# Designing a minibinder against yeast mRNA-decapping enzyme subunit 1

The target is mRNA-decapping enzyme subunit 1 from Saccharomyces cerevisiae.

Target sequence: MTGAATAAENSATQLEFYRKALNFNVIGRYDPKIKQLLFHTPHASLYKWDFKKDEWNKLEYQGVLAIYLRDVSQNTNLLPVSPQEVDIFDSQNGSNNIQVNNGSDNSNRNSSGNGNSYKSNDSLTYNCGKTLSGKDIYNYGLIILNRINPDNFSMGIVPNSVVNKRKVFNAEEDTLNPLECMGVEVKDELVIIKNLKHEVYGIWIHTVSDRQNIYELIKYLLENEPKDSFA

Starting binder sequence: GSKMEKTKEDLEYLYETEKFNGRDRKILKLIISFAKKVKKKWKNSGKPLVDDDEELQMQLFEVFFFARQFLKEKIYKRLYKKYILN

Predicted starting complex, target first:
């Protein structure tokens, strides 16, 4: 491409604009808290490490992979909330039947109100699922928009500083499974991610240059304080 | 009937006959806008879609694959025929 703008270059820029806008809005259908698309790649497949067999098992997720910023700025749930504070808030909201006791938002008995009375019920240690909708503690999300079936794969990306603060708060309550920071690396064509449940996922990304790029982005998000916006 | 439905613009027909929330309307508008620009680019190039731009083909298939989640099968097949097969 020459240094001068061309009709072909302008057309490619317009197509990418629409593709970005589309992915943002599709993700928003599954997770309304999306604020900014940080990364996307058109085709990824998901694997999970089987510690018993020492092998990768391919999971039934493949499609667009995206990493995005979530709007949690109006929520104070990035730090642990004491059980006593939750009990006080629950007694105030007796008329609200918005009970997210299991921490999932896929229930039909979901937060048909504001849902704020159940902030302490979300476990930081379980950051994977079909969706992050209704979760207000994850500043970043990773999603694979699944082409195989309607169930997407979602993972909350939690900065090390947030995990470390939660470890101090919960040190007395979780002696069996202490929290550890998430991990990311690149090995053999896979971007490998360890979640807060100590599960290991491998992501195969079709576009080779995107493998290093996503690794560096996730590493940055883990190693820095949570941000409210990106340039 | 059905021939009149095929002669209408897909976006206009969808807005008149289907009940969509604001987010789904925006998604459908973006899908159709993207597909129109891709088709115009291919028409102007004179090249068959399959032969010349695997990345663009992959992007187009991905966009229409998401449309399958939101549209009735008949409508999806009509859009797919219009923008992928032709």
């Amino acid at each position: 491409m020459t240094g001068a703008a061309t009709a072909a270059e302008n057309s490619a820029t317009q197509l990418e604009f629409y593709r970005k806008a589309l992915n943002f809005n599709v993700i928003g259908r599954y997770d309304p808290k999306i604020k900014q698309l940080l990364f996307h790649t058109p085709h990824a497949s998901l694997y999970k490490w089987d510690f018993k067999k020492d092998e990768w098992n391919k999971l039934e997720y493949q499609g667009v992979l995206a990493i995005y910023l979530r709007d949690v700025s109006q929520n104070t749930n990035l730090l642990p909330v004491s059980p006593q504070e939750v009990d006080i808030f629950d007694s105030q909201n007796g008329s609200n039947n918005i009970q997210v006791n299991n921490g999932s938002d896929n229930s039909n008995r979901n937060s048909s109100g504001n849902g704020n009375s159940y902030k302490s019920n979300d476990s930081l240690t379980y950051n994977c699922g079909k969706t992050l909708s209704g979760k207000d503690i994850y500043n970043y999300g990773l999603i694979i928009l699944n082409r195989i079936n309607p169930d997407n794969f979602s993972m909350g990306i939690v900065p090390n500083s947030v995990v470390n603060k939660r470890k101090v708060f919960n040190a007395e309550e979780d002696t069996l499974n202490p929290l550890e920071c998430m991990g990311v690396e690149v090995k053999d064509e896979l971007v490998i991610i360890k979640n807060l449940k100590h599960e290991v996922y491998g992501i195969w990304i079709h576009t080779v240059s995107d493998r290093q790029n996503i690794y560096e982005l996730i590493k940055y998000l883990l190693e820095n304080e949570p941000k409210d916006s990106f340039a | 009937g059905s021939k009149m439905e095929k002669t209408k613009e897909d976006l206009e027909y969808l807005y008149e006959t289907e009940k969509f929330n604001g987010r789904d309307r925006k998604i459908l508008k973006l899908i159709i806008s993207f597909a129109k620009k891709v088709k115009k680019k291919w028409k102007n190039s004179g090249k068959p879609l399959v032969d010349d731009d695997e990345e663009l083909q992959m992007q187009l298939f991905e966009v229409f694959f998401f449309a399958r989640q939101f549209l009735k099968e008949k409508i999806y097949k009509r859009l797919y025929k219009k923008y992928i097969l032709n």

Every structure and binding outcome here comes from computation, with nothing measured by experiment.

## The target helix from L15 to R29

What does F34Y, on binder helix 2, do to the starting design? Predicted binding is about the same, so the start remains the template, the best design so far on which each trial builds. Both rings lie against target L15 and Y18, and tyrosine also reaches R19. Other contacts come and go, suggesting that the added hydroxyl is accommodated without net benefit.

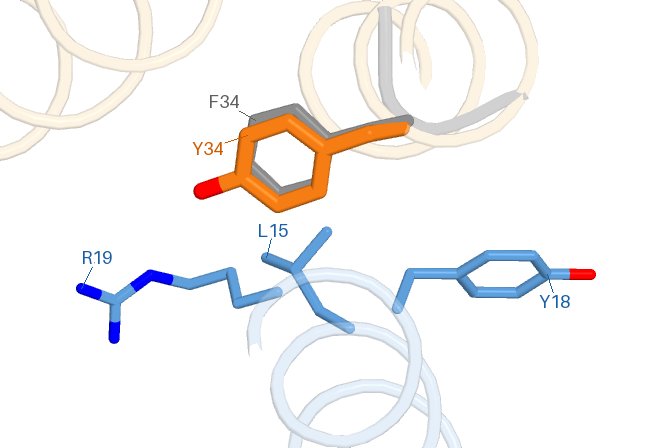
F34Y, with the old side chain in gray, the new one in orange and target L15, Y18 and R19 in blue. Only one of the repeated predictions is pictured each time, with dashes for its possible hydrogen bonds; the description keeps to bonds found in a majority of the models.

How does F70D, on helix 3, fare? The design is predicted to bind worse and is set aside. Binder F70 rests against target R29, whereas the variant has no reliable placement. Aspartate could in principle pair with arginine, but a short, charged group may be a poor substitute for a nonpolar surface here.

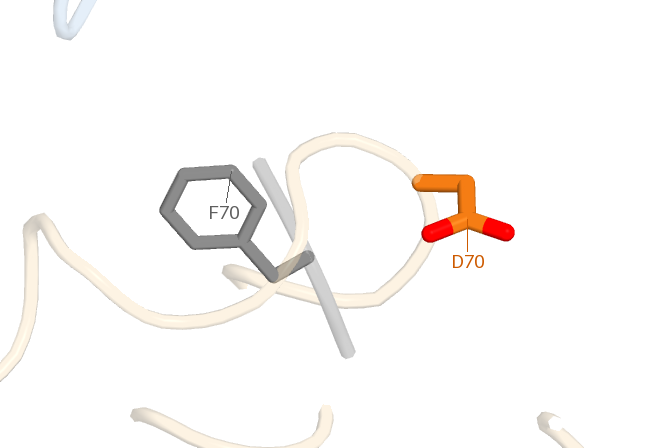
F70D, with the previous binder overlaid on the new pose.

What happens with S33Y, on helix 2? By the model, the design is about as likely to bind, and the template stays. Serine and tyrosine both touch target Y18, so the much larger side chain finds no additional partner.

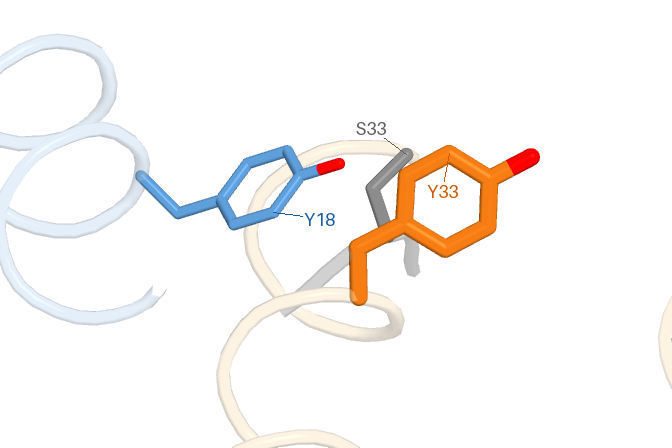
S33Y beside target Y18.

What if L30T on helix 2 joins V63R and F70V on helix 3? This trial is predicted to bind far worse and is dropped. In the template, binder L30 nestles among target Y18, A21, L22 and N25, binder V63 meets L22, and binder F70 meets R29. The variant cannot be placed with confidence. Bringing polar and charged groups to the hydrophobic patch around L22 is a plausible cause, though no change is isolated.

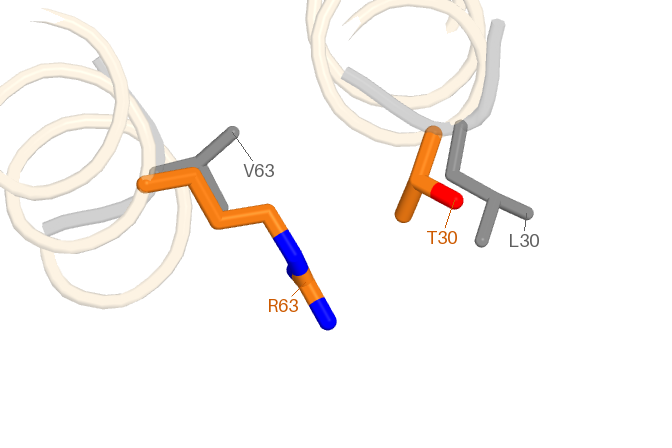
L30T and V63R, with the previous binder overlaid on the new pose.

How do three glutamines, K26Q and I27Q on helix 2 and F65Q on helix 3, compare? The model makes this design far less likely to bind, so none is kept. Binder K26 normally touches target N25, binder I27 spans N25, V26 and R29, and binder F65 leans on R147. No dependable pose emerges, perhaps because two hydrophobic contact residues turn polar at once.

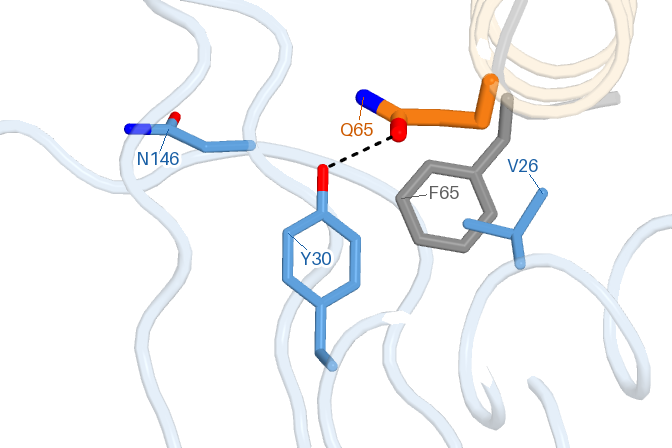
F65Q near target V26, Y30 and N146, with the previous binder overlaid on the new pose.

What comes of L30W and K37Q on helix 2, with E62M on helix 3? Predicted binding is far worse, and the template stands. Before the changes, binder K37 hydrogen-bonds to target Q14 and binder E62 forms a salt bridge with target R19; afterwards the pose is uncertain. Methionine cannot make that bridge, and tryptophan may crowd the space that leucine fills.

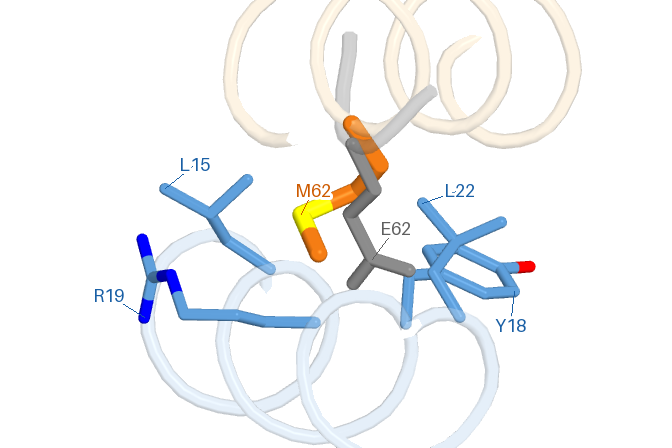
E62M near target L15, Y18, R19 and L22, with the previous binder overlaid on the new pose.

## Around target S11, L15 and Y18

What do K37Q, K41Y and S45K do along helix 2? Together they are predicted to bind better, and this design becomes the template. Binder K41 only grazes target S11 and L15, while Y41 settles against S11, A12 and L15. Binder Q37 gives up the hydrogen bond to Q14 but lies against L15 and Y18. Position 45 has no lasting contact either way. Fuller cover of hydrophobic L15, which binder V38 now also touches, may explain the joint gain.

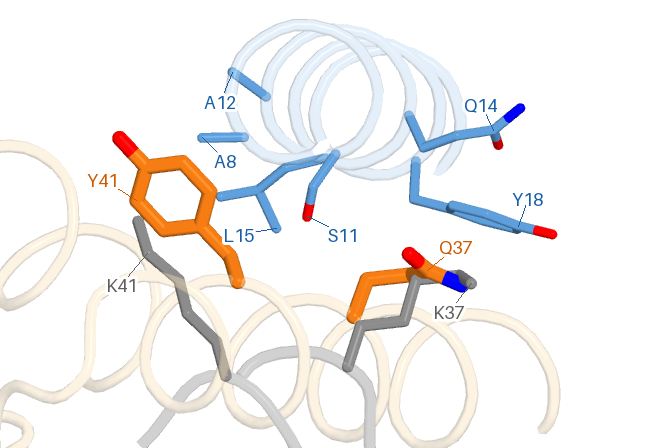
K37Q and K41Y with target A8, S11, A12, Q14, L15 and Y18.

How does this template respond to K26F and S33G on helix 2, plus F66W on helix 3? It becomes less likely to bind, by the model, and the changes are discarded. Binder F26 still meets target N25, but G33 hardly reaches Y18. Binder W66 adds target L22, N23 and V64 to the V26 and L145 that phenylalanine touches, while binder I27 loses R29. These mixed contacts do not reveal which change is responsible.

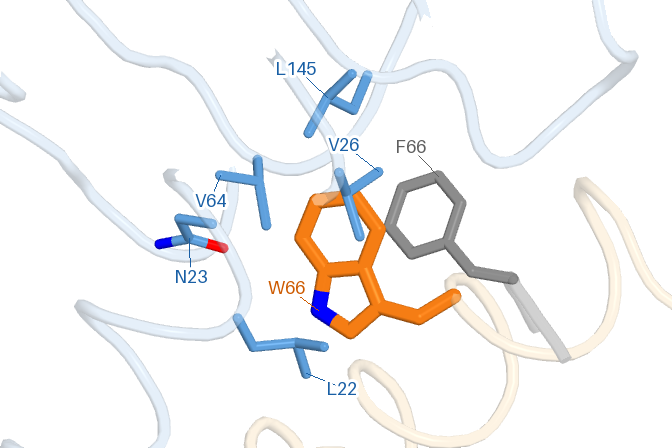
F66W among target L22, N23, V26, V64 and L145.

What difference does V38L, on helix 2, make? The design is predicted to bind far better and takes over as the template. Both side chains touch target L15, but leucine reaches farther and generally suits a helix better than valine, so it may fit more snugly. Binder Q37 and R68 also gain hydrogen bonds to the target backbone at S11 and N146, respectively, while binder F66 leaves V26 and L145. One extra carbon can alter contacts across a modelled interface.

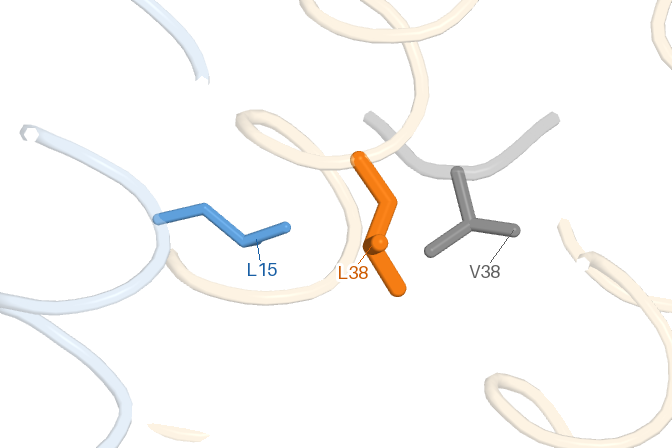
V38L beside target L15, with the previous binder overlaid on the new pose.

What does S33G do alone? Predicted binding hardly moves, and the template keeps serine. Glycine gives up most of the contact with target Y18, apparently at little cost. This hints that S33G is not behind the earlier setback with K26F and F66W, although the template has since changed.

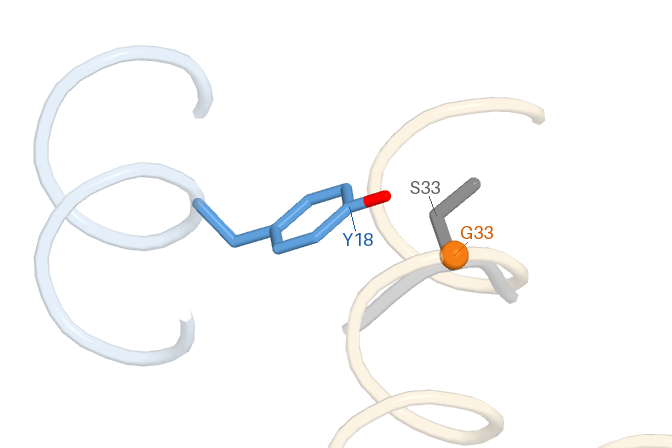
S33G beside target Y18.

## Target R19, L22 and the flanking contacts

What follows from L30M and Y41E on helix 2, with E62D on helix 3? By the model, the design is far less likely to bind, and it goes no further. Its placement is too uncertain to read new contacts. Y41E removes the ring covering target S11, A12 and L15, E62D shortens the acid that pairs with R19, and L30M reshapes the side chain beside L22. Any of these could contribute.

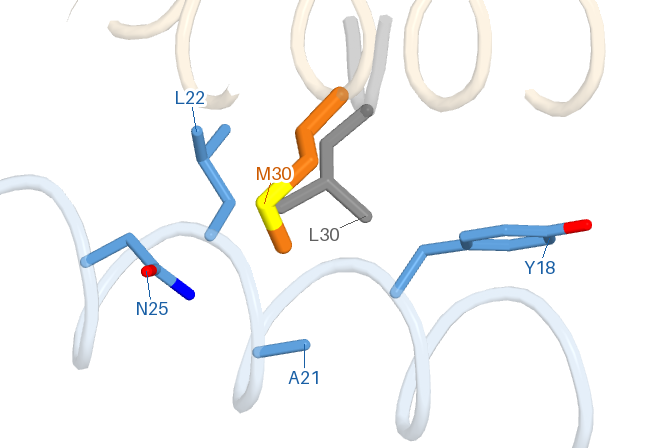
L30M with target Y18, A21, L22 and N25.

And if E62D comes with D24Q and S33A on helix 2? This design is also predicted to bind far worse and is not kept. Binder Q24 loses the salt bridge that aspartate makes with target R29. In a shifted pose, binder D62 pairs with target R147 instead of R19, while binder A33 still touches Y18. Since position 33 tolerates both glycine and tyrosine, losing the two original salt bridges is the likelier explanation.

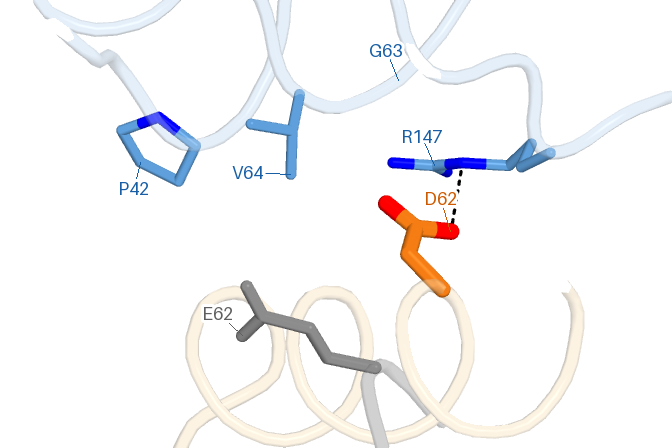
E62D near target P42, G63, V64 and R147, with the previous binder overlaid on the new pose.

Where do Y41K on helix 2, F70L on helix 3 and K72D in the following loop lead? They lead to far worse predicted binding, leaving the template in place. Binder K41 only brushes the target S11, A12 and L15 that tyrosine covers, and binder L70 scarcely reaches R29. Position 72 has no stable partner before or after. The pose shifts, and binder L30 loses target Y18. Removing the tyrosine may matter most, but this trial cannot separate the changes.

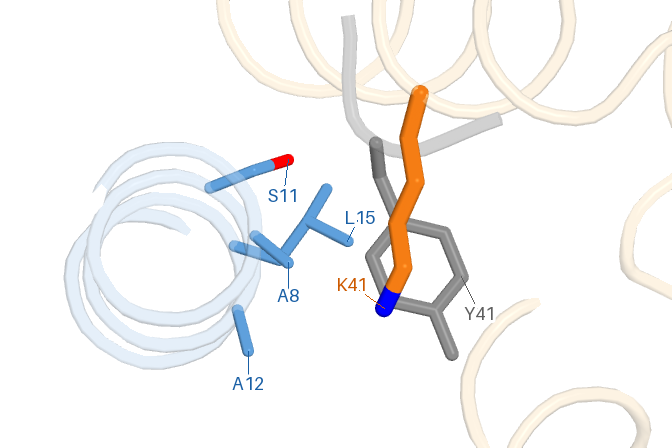
Y41K with target A8, S11, A12 and L15.

## The target strands at V64 and L145

What is the effect of K26Y and L30V on helix 2, with F65E on helix 3? The model rates the design far less likely to bind, so it is dropped. In the template, binder F65 lies against target V64, L145 and R147; the variant has no trustworthy pose. A charge beside two hydrophobic residues may be costly, and valine may underfill the space by target L22. The share of K26Y, beside target N25, is unknown.

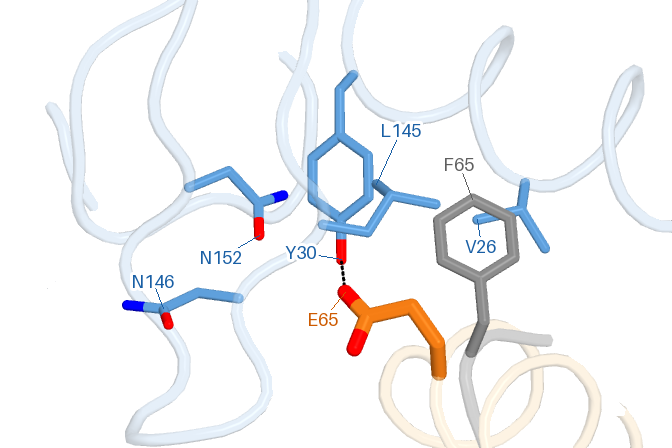
F65E near target V26, Y30, L145, N146 and N152, with the previous binder overlaid on the new pose.

How do F65S, F66W and F70I, all on helix 3, turn out? The design is predicted to bind better and becomes the template. Binder S65 replaces the ring's packing with a small side chain that hydrogen-bonds to the backbone of target V64 and L145. Binder W66 keeps the contacts with L22 and N23, adds R19 and V26, and hydrogen-bonds to N23. Binder I70 makes only glancing contact with R29, while binder E54 and M58 now reach target H206. Serine may let the helix settle closer and make room for tryptophan, which would help explain why F66W appears in both a losing and a winning combination.

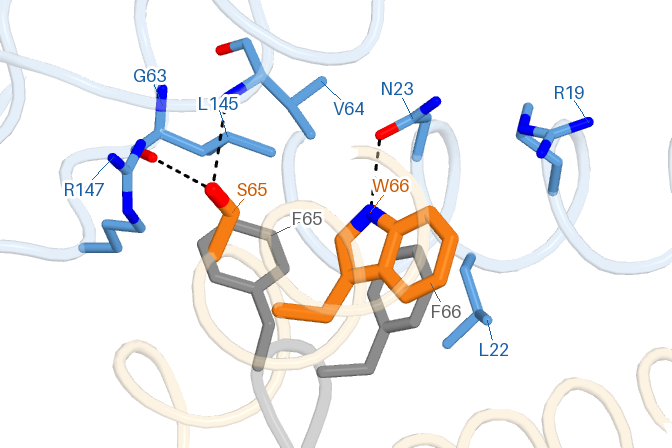
F66W and F65S with target R19, L22, N23, G63, V64, L145 and R147.

## The rim of the interface

What does E73S, on helix 4, bring? The design is about equally likely to bind, by the model, and the template is retained. Binder E73 just skims target P150 and serine has no consistent contact, so there seems to be little to lose.

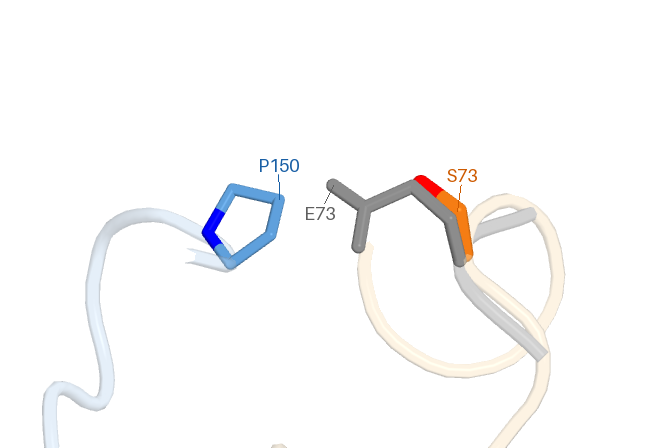
E73S with target P150.

What about R23Q and N44E on helix 2, with E73D on helix 4? Predicted binding stays level, and the changes are not adopted. Binder Q23 still touches target R29, without arginine's like charge. Binder E44 keeps a hydrogen bond to target S11 but loses the one to the A7 backbone. Binder D73 meets target N106, while binder R68 loses its bonds to the backbone of R147 and N149. Gains and losses may cancel, and N106 lies in a probably flexible stretch rich in asparagine and serine, so that contact deserves caution.

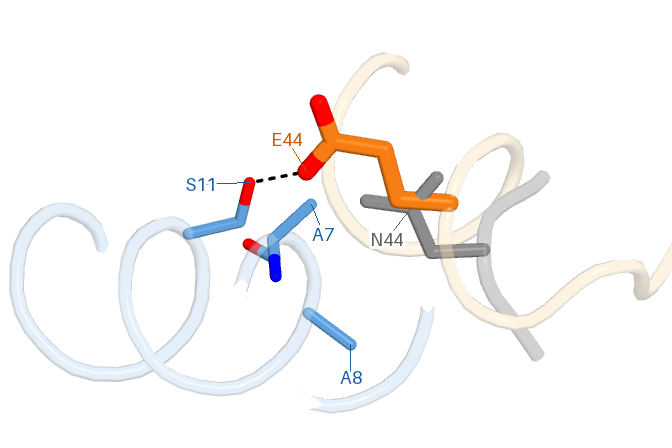
N44E with target A7, A8 and S11.

## The whole interface

The best design overall carries K37Q, V38L, K41Y, S45K, F65S, F66W and F70I, and is predicted to bind far better than the start.

Final binder sequence: GSKMEKTKEDLEYLYETEKFNGRDRKILKLIISFAKQLKKYWKNKGKPLVDDDEELQMQLFEVFSWARQILKEKIYKRLYKKYILN

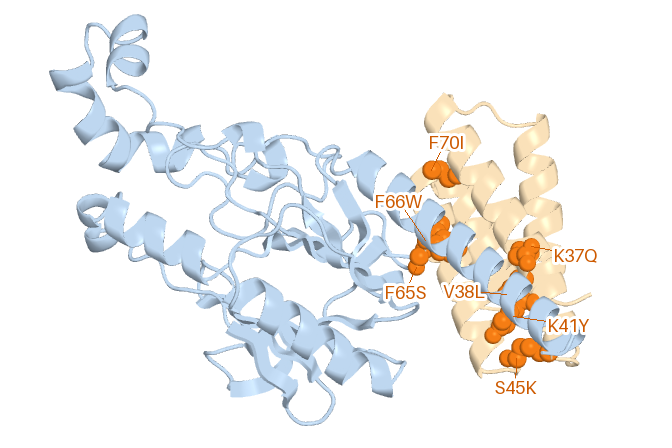
The final complex, with the target in pale blue, the binder in pale orange and side chains that differ from the start as orange spheres.

The predictions favor a hydrophobic face on binder helix 2, formed by I27, L30, I31, F34, L38 and Y41, covering target L15, Y18, L22 and V26. Leucine at 38 has the clearest support, as the only single change with a large predicted gain. Position 34 accepts phenylalanine or tyrosine, while the case for Q37 and Y41 rests on combined changes.

On helix 3, the predictions favor a small hydrogen-bonding residue at 65, facing the backbone of target V64 and L145, together with tryptophan at 66 beside L22 and N23. They also favor keeping binder D24 and E62 as acidic partners for target R29 and R19. Binder R68 and Q69 add modelled hydrogen bonds around target R147 and Y30, though neither is varied. Binder positions 33 and 73 appear tolerant.

The predictions argue against aspartate at binder position 70, although a ring is not required there. They also discourage replacing L30 or E62, exchanging Y41 for a charged residue, or placing glutamine or glutamate at 65. Every such trial is predicted to bind far worse, but each includes other changes, so the individual costs remain uncertain.